Student: The target is a single-strand binding family protein from Actinomycetota: MDNPPHAGDAVWLDGNLTGPPRQYTPTAGGAVYYLTIACHTSRQDQADQVIYVEAKATRKTAAWVASQSWRPGQDVIIKGVITTPATTSLDGREENMKIRILNMATHTSRQDGHQ

The starting design is a 73-residue minibinder: GHWIHFDKKVVKELDEAFAEIRKIAKKLGKTTIEQDDKEFKKVLKKIAKVFGDDFLRKEGSFEFHFPDEEEEQ

The predicted pose of the binder on its target:
Amino acid sequence: MDNPPHAGDAVWLDGNLTGPPRQYTPTAGGAVYYLTIACHTSRQDQADQVIYVEAKATRKTAAWVASQSWRPGQDVIIKGVITTPATTSLDGREENMKIRILNMATHTSRQDGHQ
Amino acid sequence: GHWIHFDKKVVKELDEAFAEIRKIAKKLGKTTIEQDDKEFKKVLKKIAKVFGDDFLRKEGSFEFHFPDEEEEQ
Repeated sequence: MDNPPHAGDAVWLDGNLTGPPRQYTPTAGGAVYYLTIACHTSRQDQADQVIYVEAKATRKTAAWVASQSWRPGQDVIIKGVITTPATTSLDGREENMKIRILNMATHTSRQDGHQ
Repeated sequence: GHWIHFDKKVVKELDEAFAEIRKIAKKLGKTTIEQDDKEFKKVLKKIAKVFGDDFLRKEGSFEFHFPDEEEEQ
């Protein structure tokens, strides 16, 4: 088993969105956005495994998310801080890793963007 | 291979690559960078060593978000 990540750890990930960013507007402050990212744990081999990361965008990052055009399956690179590591509860419920976004980029391929 | 990295050395290498990209974006005066930009390609090759060559197979452009490090207080 690899060294398990802990809350407070920095991470970088490369994956794709499973759906559009979801907006939440708290009573005070600006809107925040939640993204779900599918990350592949195996490249090119036949036994691809996918994990899901829940990412939160706040403040300036939320404003940036609001300003972008999001395509289905949008490719992203994200740096974040783990707020909740992935867990399995005693009753077998699985909880995805949760991160707060620090940096990010989107990638649009010429084929995806100009079809 | 994993497309999620939390090893401190790997995270630091990617932080440094991202900082290089920020400098390139500053020189270009924009945050959209085409993959065929010469300086950007060099940094992408460093990132591909971490994320894998599949990362480089798609021609296209990147849109970067560089949040202010001065902190929103």

Where do they meet?

Tutor: Every structure and outcome here is computed rather than measured. The binder's N-terminal loop forms backbone hydrogen bonds with target Trp12 and Asp14, while its second strand pairs with target Met104, Thr106 and Thr108. Its helices cover target Trp12 and Ile77.

Student: What happens with K58T/F64I/P67A/E72L?

Tutor: In the binder's loops, Lys58 and Glu72 form salt bridges with target Asp75 and Arg59, and Pro67 grazes target Leu102 and Asn103. Strand residue Phe64 rests on target Ala105. The variant scores below the starting design, our reference. Ala67 gains backbone hydrogen bonds and Ile64 keeps its contact, but both salt bridges disappear. That loss may matter, though no change is isolated.

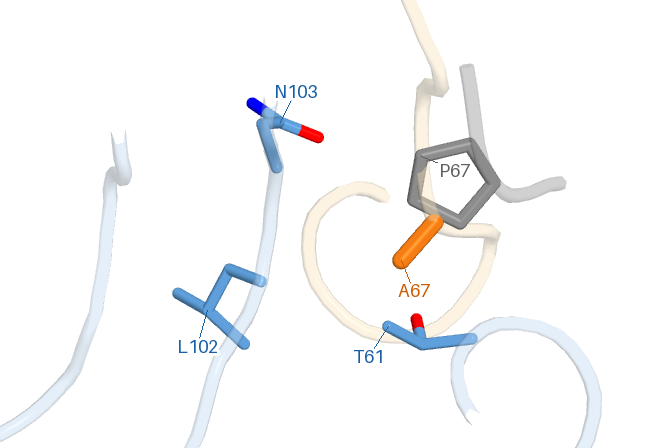
P67A beside target Thr61, Leu102 and Asn103, with the old side chain gray, the new one orange and target residues blue. In every panel, a dashed line is a polar contact in that particular model; some don't hold up in repeat predictions, and the text doesn't count them.

Student: And G1Q/D15I/K58I/E59Q?

Tutor: Binder Gly1 has no stable contact, but Asp15, in the first helix, bonds to target Trp12 and Lys79. Loop residues Lys58 and Glu59 engage target Asp75 and the Arg110 backbone. This scores far below the reference, and the binder cannot be placed reliably. Replacing two salt-bridging side chains with hydrocarbon is a possible cause.

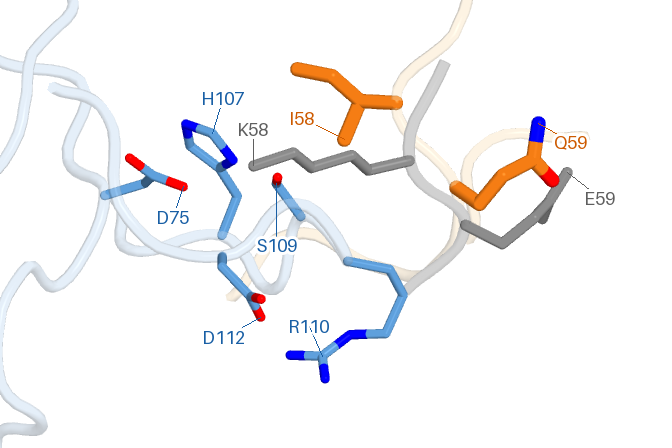
K58I and E59Q near target Asp75, Ser109 and Arg110.

Student: What about E63D?

Tutor: Glu63, in the binder's second strand, pairs with target Thr106 through its backbone. The variant scores level with the reference. Asp63 keeps that bond, which presumably depends little on side-chain length.

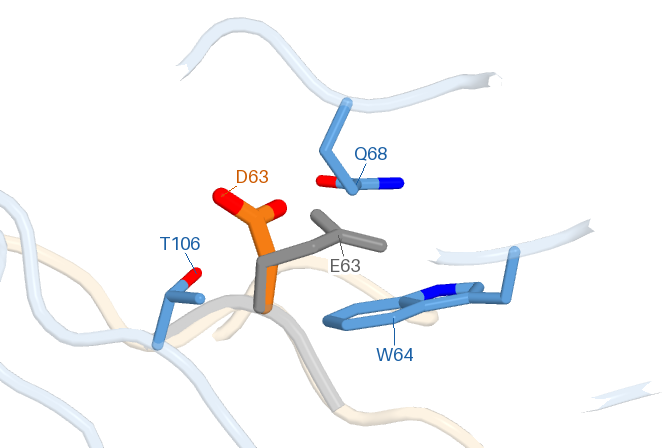
E63D near target Trp64, Gln68 and Thr106.

Student: How does H65Y fare?

Tutor: Further along that strand, His65 hydrogen-bonds to target Thr61, lies against Trp64 and pairs with the Met104 backbone. The result is about even. Tyr65 keeps the pairing and packing and reaches target Lys60, but drops the Thr61 hydrogen bond, and binder Asp68 loses its salt bridge to Lys60. Gains and losses may cancel.

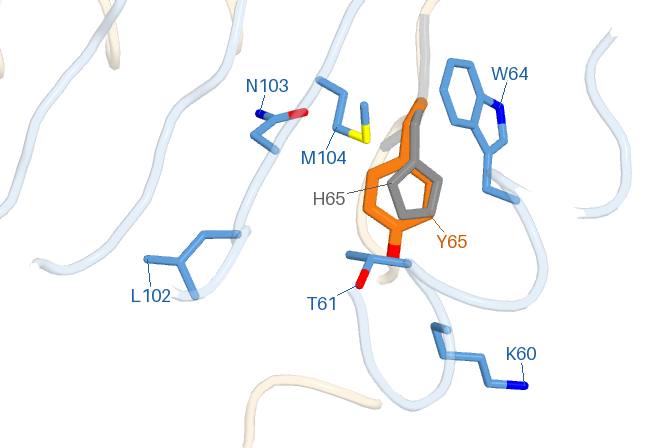
H65Y among target Lys60, Thr61, Trp64 and Met104.

Student: What does F62R do?

Tutor: The binder's strand residue Phe62 sits against target Ile77 and His107. Arginine scores about the same. It leaves Ile77 but lies along target Thr106 and His107, so its long side chain may replace some of the ring's packing.

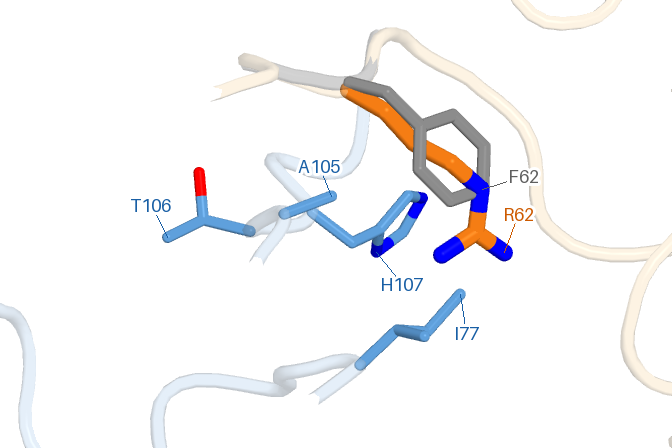
F62R beside target Ile77, Thr106 and His107.

Student: And F64G?

Tutor: Binder Phe64 covers target Ala105 from the same strand. This variant falls below the reference. Gly64 hardly reaches the target, and neighbouring His65 stops packing against target Met104. Glycine removes hydrophobic surface and frees the backbone, either of which could loosen the strand.

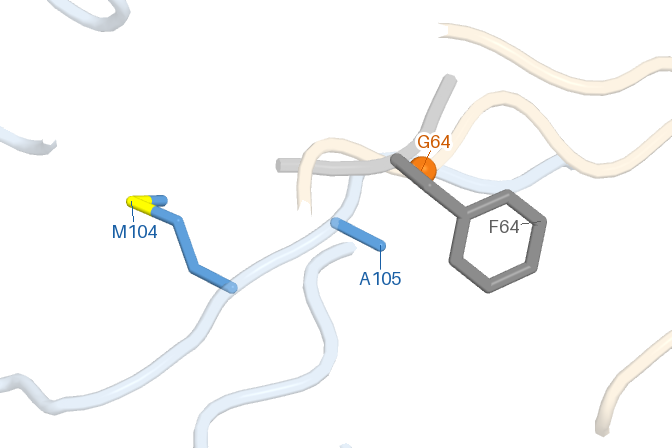
F64G opposite target Met104 and Ala105.

Student: What about W3A?

Tutor: Trp3, in the binder's N-terminal loop, pairs with the backbone of target Asp14 and leans on His40 and Arg43. The variant scores above the reference and takes its place. Ala3 keeps the backbone bond and settles against target Cys39, while binder Phe51 gains contact with target Trp12. Perhaps a methyl group lets this loop seat more comfortably than a bulky indole does.

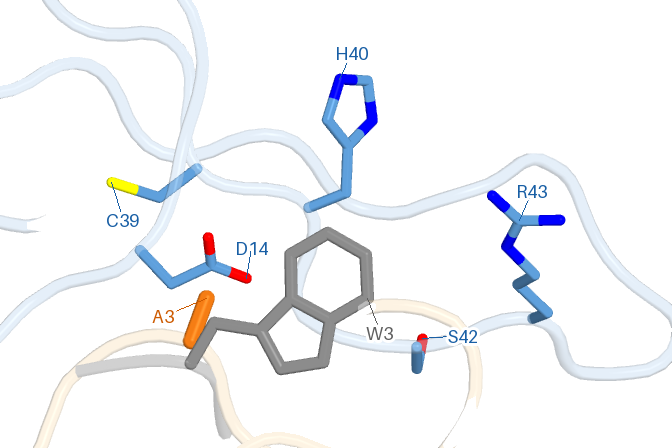
W3A near target Asp14, Cys39, His40 and Arg43.

Student: With Ala3 carried forward, what does H5V do?

Tutor: Binder His5, in the same loop, pairs with the backbone of target Trp12. The score is essentially unchanged. Val5 preserves that bond, suggesting that the backbone does the main work here.

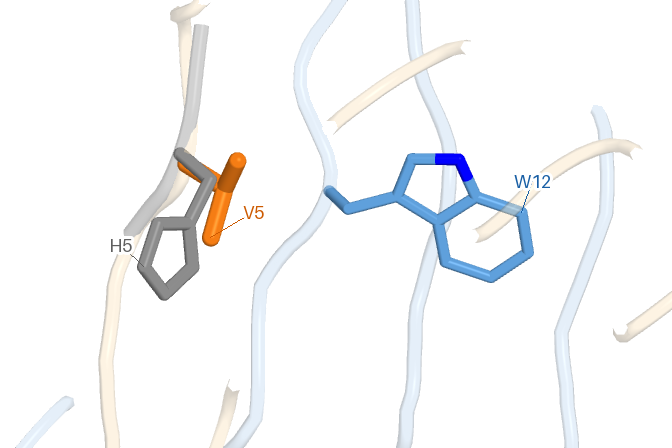
H5V beside target Trp12.

Student: And D54Q?

Tutor: Asp54, in the binder's third helix, has no lasting target contact. The variant scores on a par with the reference. Gln54 gains a hydrogen bond to target Asp14, possibly offset by the loss of salt bridges to target Arg110 and Lys60 and some packing against Ile77.

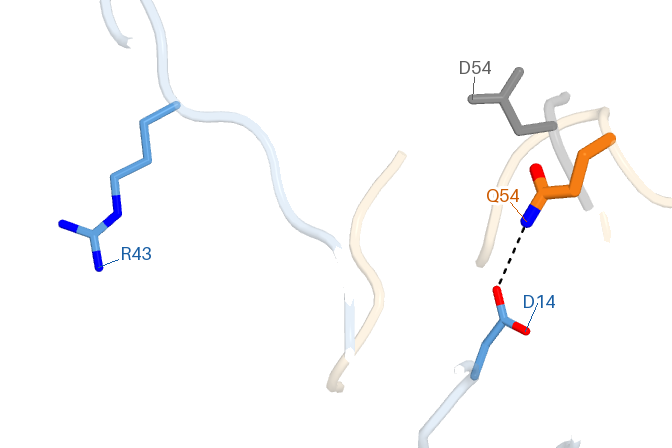
D54Q near target Asp14 and Arg43.

Student: How about H5V/R57K/F62Y/E63D?

Tutor: Binder His5 and Glu63 pair with target Trp12 and Thr106, Phe62 touches target Ile77 and His107, and third-helix Arg57 forms a salt bridge with target Asp75. Together the changes score level with the reference. Lys57 loses the bridge, but both backbone bonds survive and Tyr62 packs as phenylalanine does, which may be enough to preserve the fit.

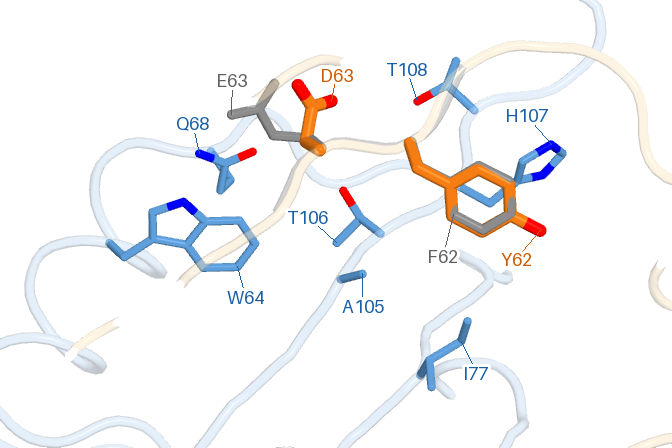
E63D and F62Y near target Trp64, Ile77, Thr106 and His107.

Student: What happens with P67Y?

Tutor: Binder Pro67, just past the strand, brushes target Leu102 and Asn103. Tyrosine scores below the reference. Its ring makes only glancing contacts, and binder Asp68 loses its bridge to target Lys60. Proline may help shape this loop, though the contacts don't establish that.

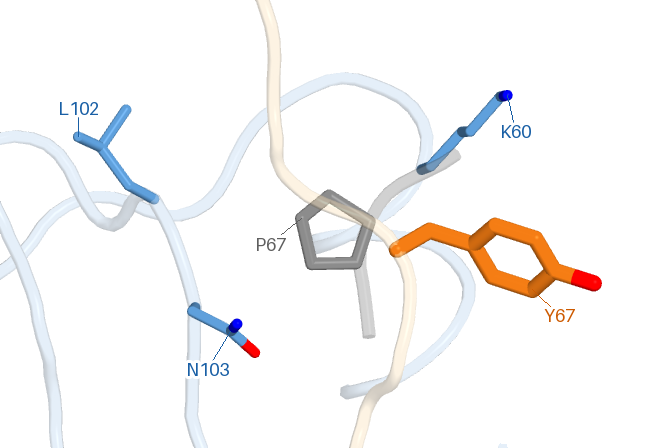
P67Y beside target Lys60, Leu102 and Asn103.

Student: And H65M?

Tutor: Binder His65 still meets target Thr61, Trp64 and the Met104 backbone. Methionine scores neither clearly above nor below it. Met65 retains the backbone bond and trades the Thr61 hydrogen bond for added packing against target Asn103 and Met104, apparently an even exchange.

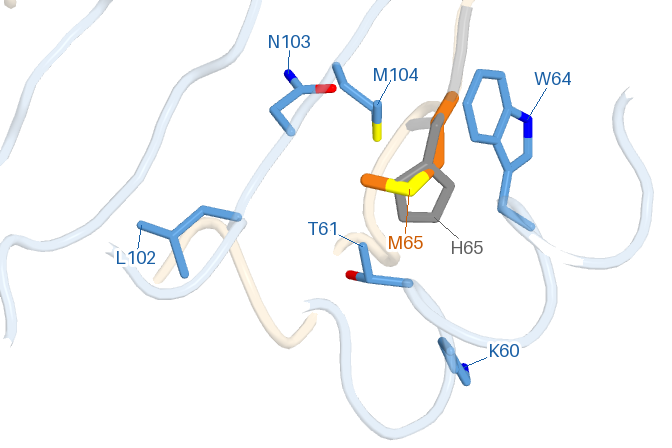
H65M among target Thr61, Trp64, Asn103 and Met104.

Student: What about K38P/S61K/F62W/H65Y?

Tutor: Lys38, in the binder's second helix, makes no persistent target contact. On its strand, Ser61 pairs with target Thr108, Phe62 touches target Ile77 and His107, and His65 meets target Thr61, Trp64 and Met104. This combination scores above the reference, and all four changes carry forward. Pro38 still has no stable contact, and Lys61 keeps the backbone bond. Trp62 additionally reaches target Ala105, and Tyr65 reaches target Lys60 and Leu102. Binder Phe18 also meets target Ala105, and Lys58 regains its bridge to target Asp75. Broader aromatic packing is a plausible reason, but H65Y alone is neutral in the starting design, and no single change can take the credit.

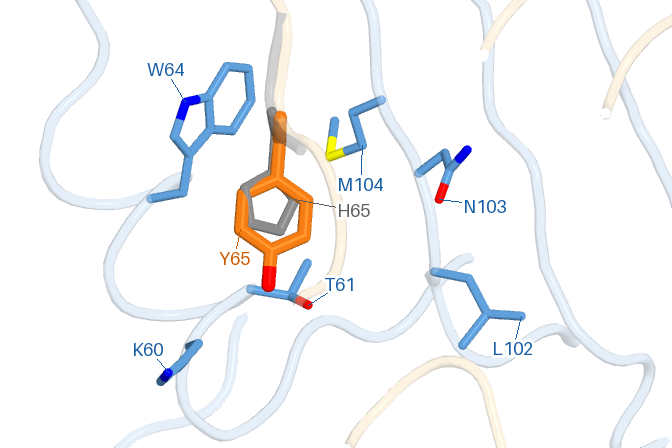
H65Y among target Lys60, Thr61, Trp64 and Leu102.

Student: From that reference, how does D15W fare?

Tutor: Asp15, in the binder's first helix, hydrogen-bonds to target Trp12 and pairs its charge with Lys79. The variant scores far below the reference. Trp15 touches target Ala10, Lys79 and Leu102 and bonds to the Val11 backbone, but both original polar interactions vanish. A small carboxylate probably suits this spot because it can accept the indole's hydrogen bond while countering the lysine's charge.

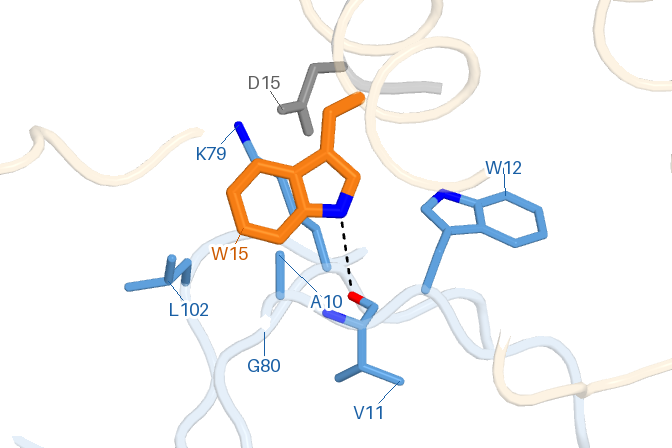
D15W near target Ala10, Val11, Trp12, Lys79 and Leu102.

Student: What does E63D do in this background?

Tutor: Binder Glu63 now rests against target Trp64 as well as pairing with Thr106. Aspartate again scores level. It keeps the backbone bond and gives up the Trp64 contact, which therefore seems to contribute little.

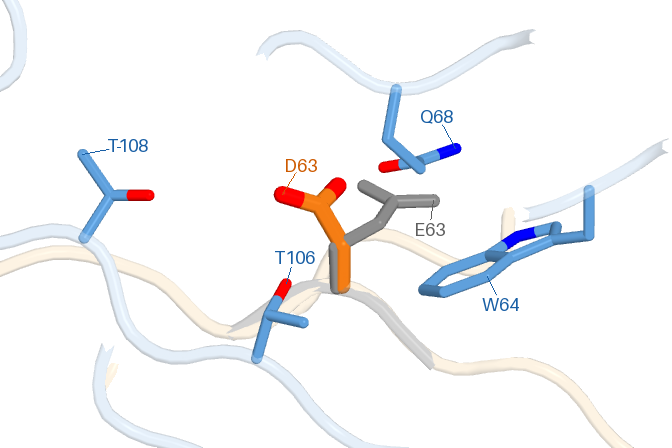
E63D beside target Trp64, Thr106 and Thr108.

Student: And K61S/W62Y/E63D/Y65H?

Tutor: Binder Lys61, Glu63 and Tyr65 pair with the target strand. Trp62 covers target Ile77, Ala105 and His107, and Tyr65's ring spans target Lys60, Thr61, Trp64 and Leu102. The score drops below the reference. The pairing survives, but Tyr62 and binder Phe18 miss target Ala105, and His65 misses target Lys60 and Leu102. Reduced packing is the likely cost, though the changes act together.

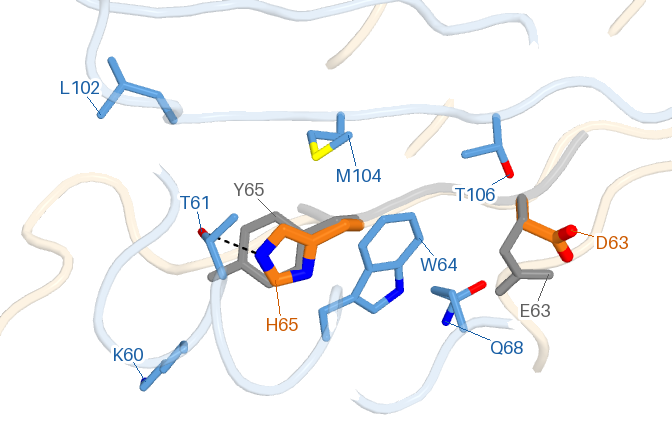
Y65H and E63D near target Lys60, Thr61, Trp64, Leu102 and Thr106.

Student: Which design comes out best overall?

Tutor: The one carrying W3A/K38P/S61K/F62W/H65Y, which scores far above the start and has a confidently predicted interface: GHAIHFDKKVVKELDEAFAEIRKIAKKLGKTTIEQDDPEFKKVLKKIAKVFGDDFLRKEGKWEFYFPDEEEEQ

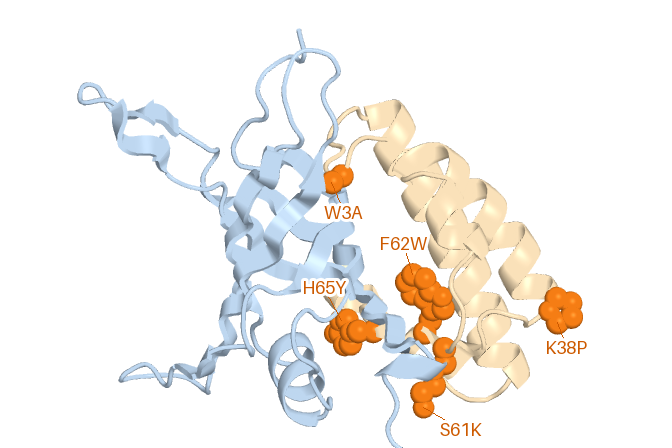
The final complex, with the target pale blue, the binder pale orange and side chains that differ from the start as orange spheres.

Student: So what does this target want from a binder?

Tutor: The predictions favor backbone pairing along two edges: binder positions 3 and 5 with target Asp14 and Trp12, and positions 61, 63 and 65 with target Thr108, Thr106 and Met104. Between them, binder Phe18, Phe51 and Phe55 cover the hydrophobic patch around target Trp12 and Ile77, while binder Asp15 supplies a carboxylate for target Trp12 and Lys79.

On the binder, they also favor a small side chain at 3, phenylalanine at 64 and proline at 67. Large aromatics at 62 and 65 belong to the best combination, although both positions tolerate alternatives, as do 5 and 63. They argue against hydrophobic bulk at 15, glycine at 64 and tyrosine at 67.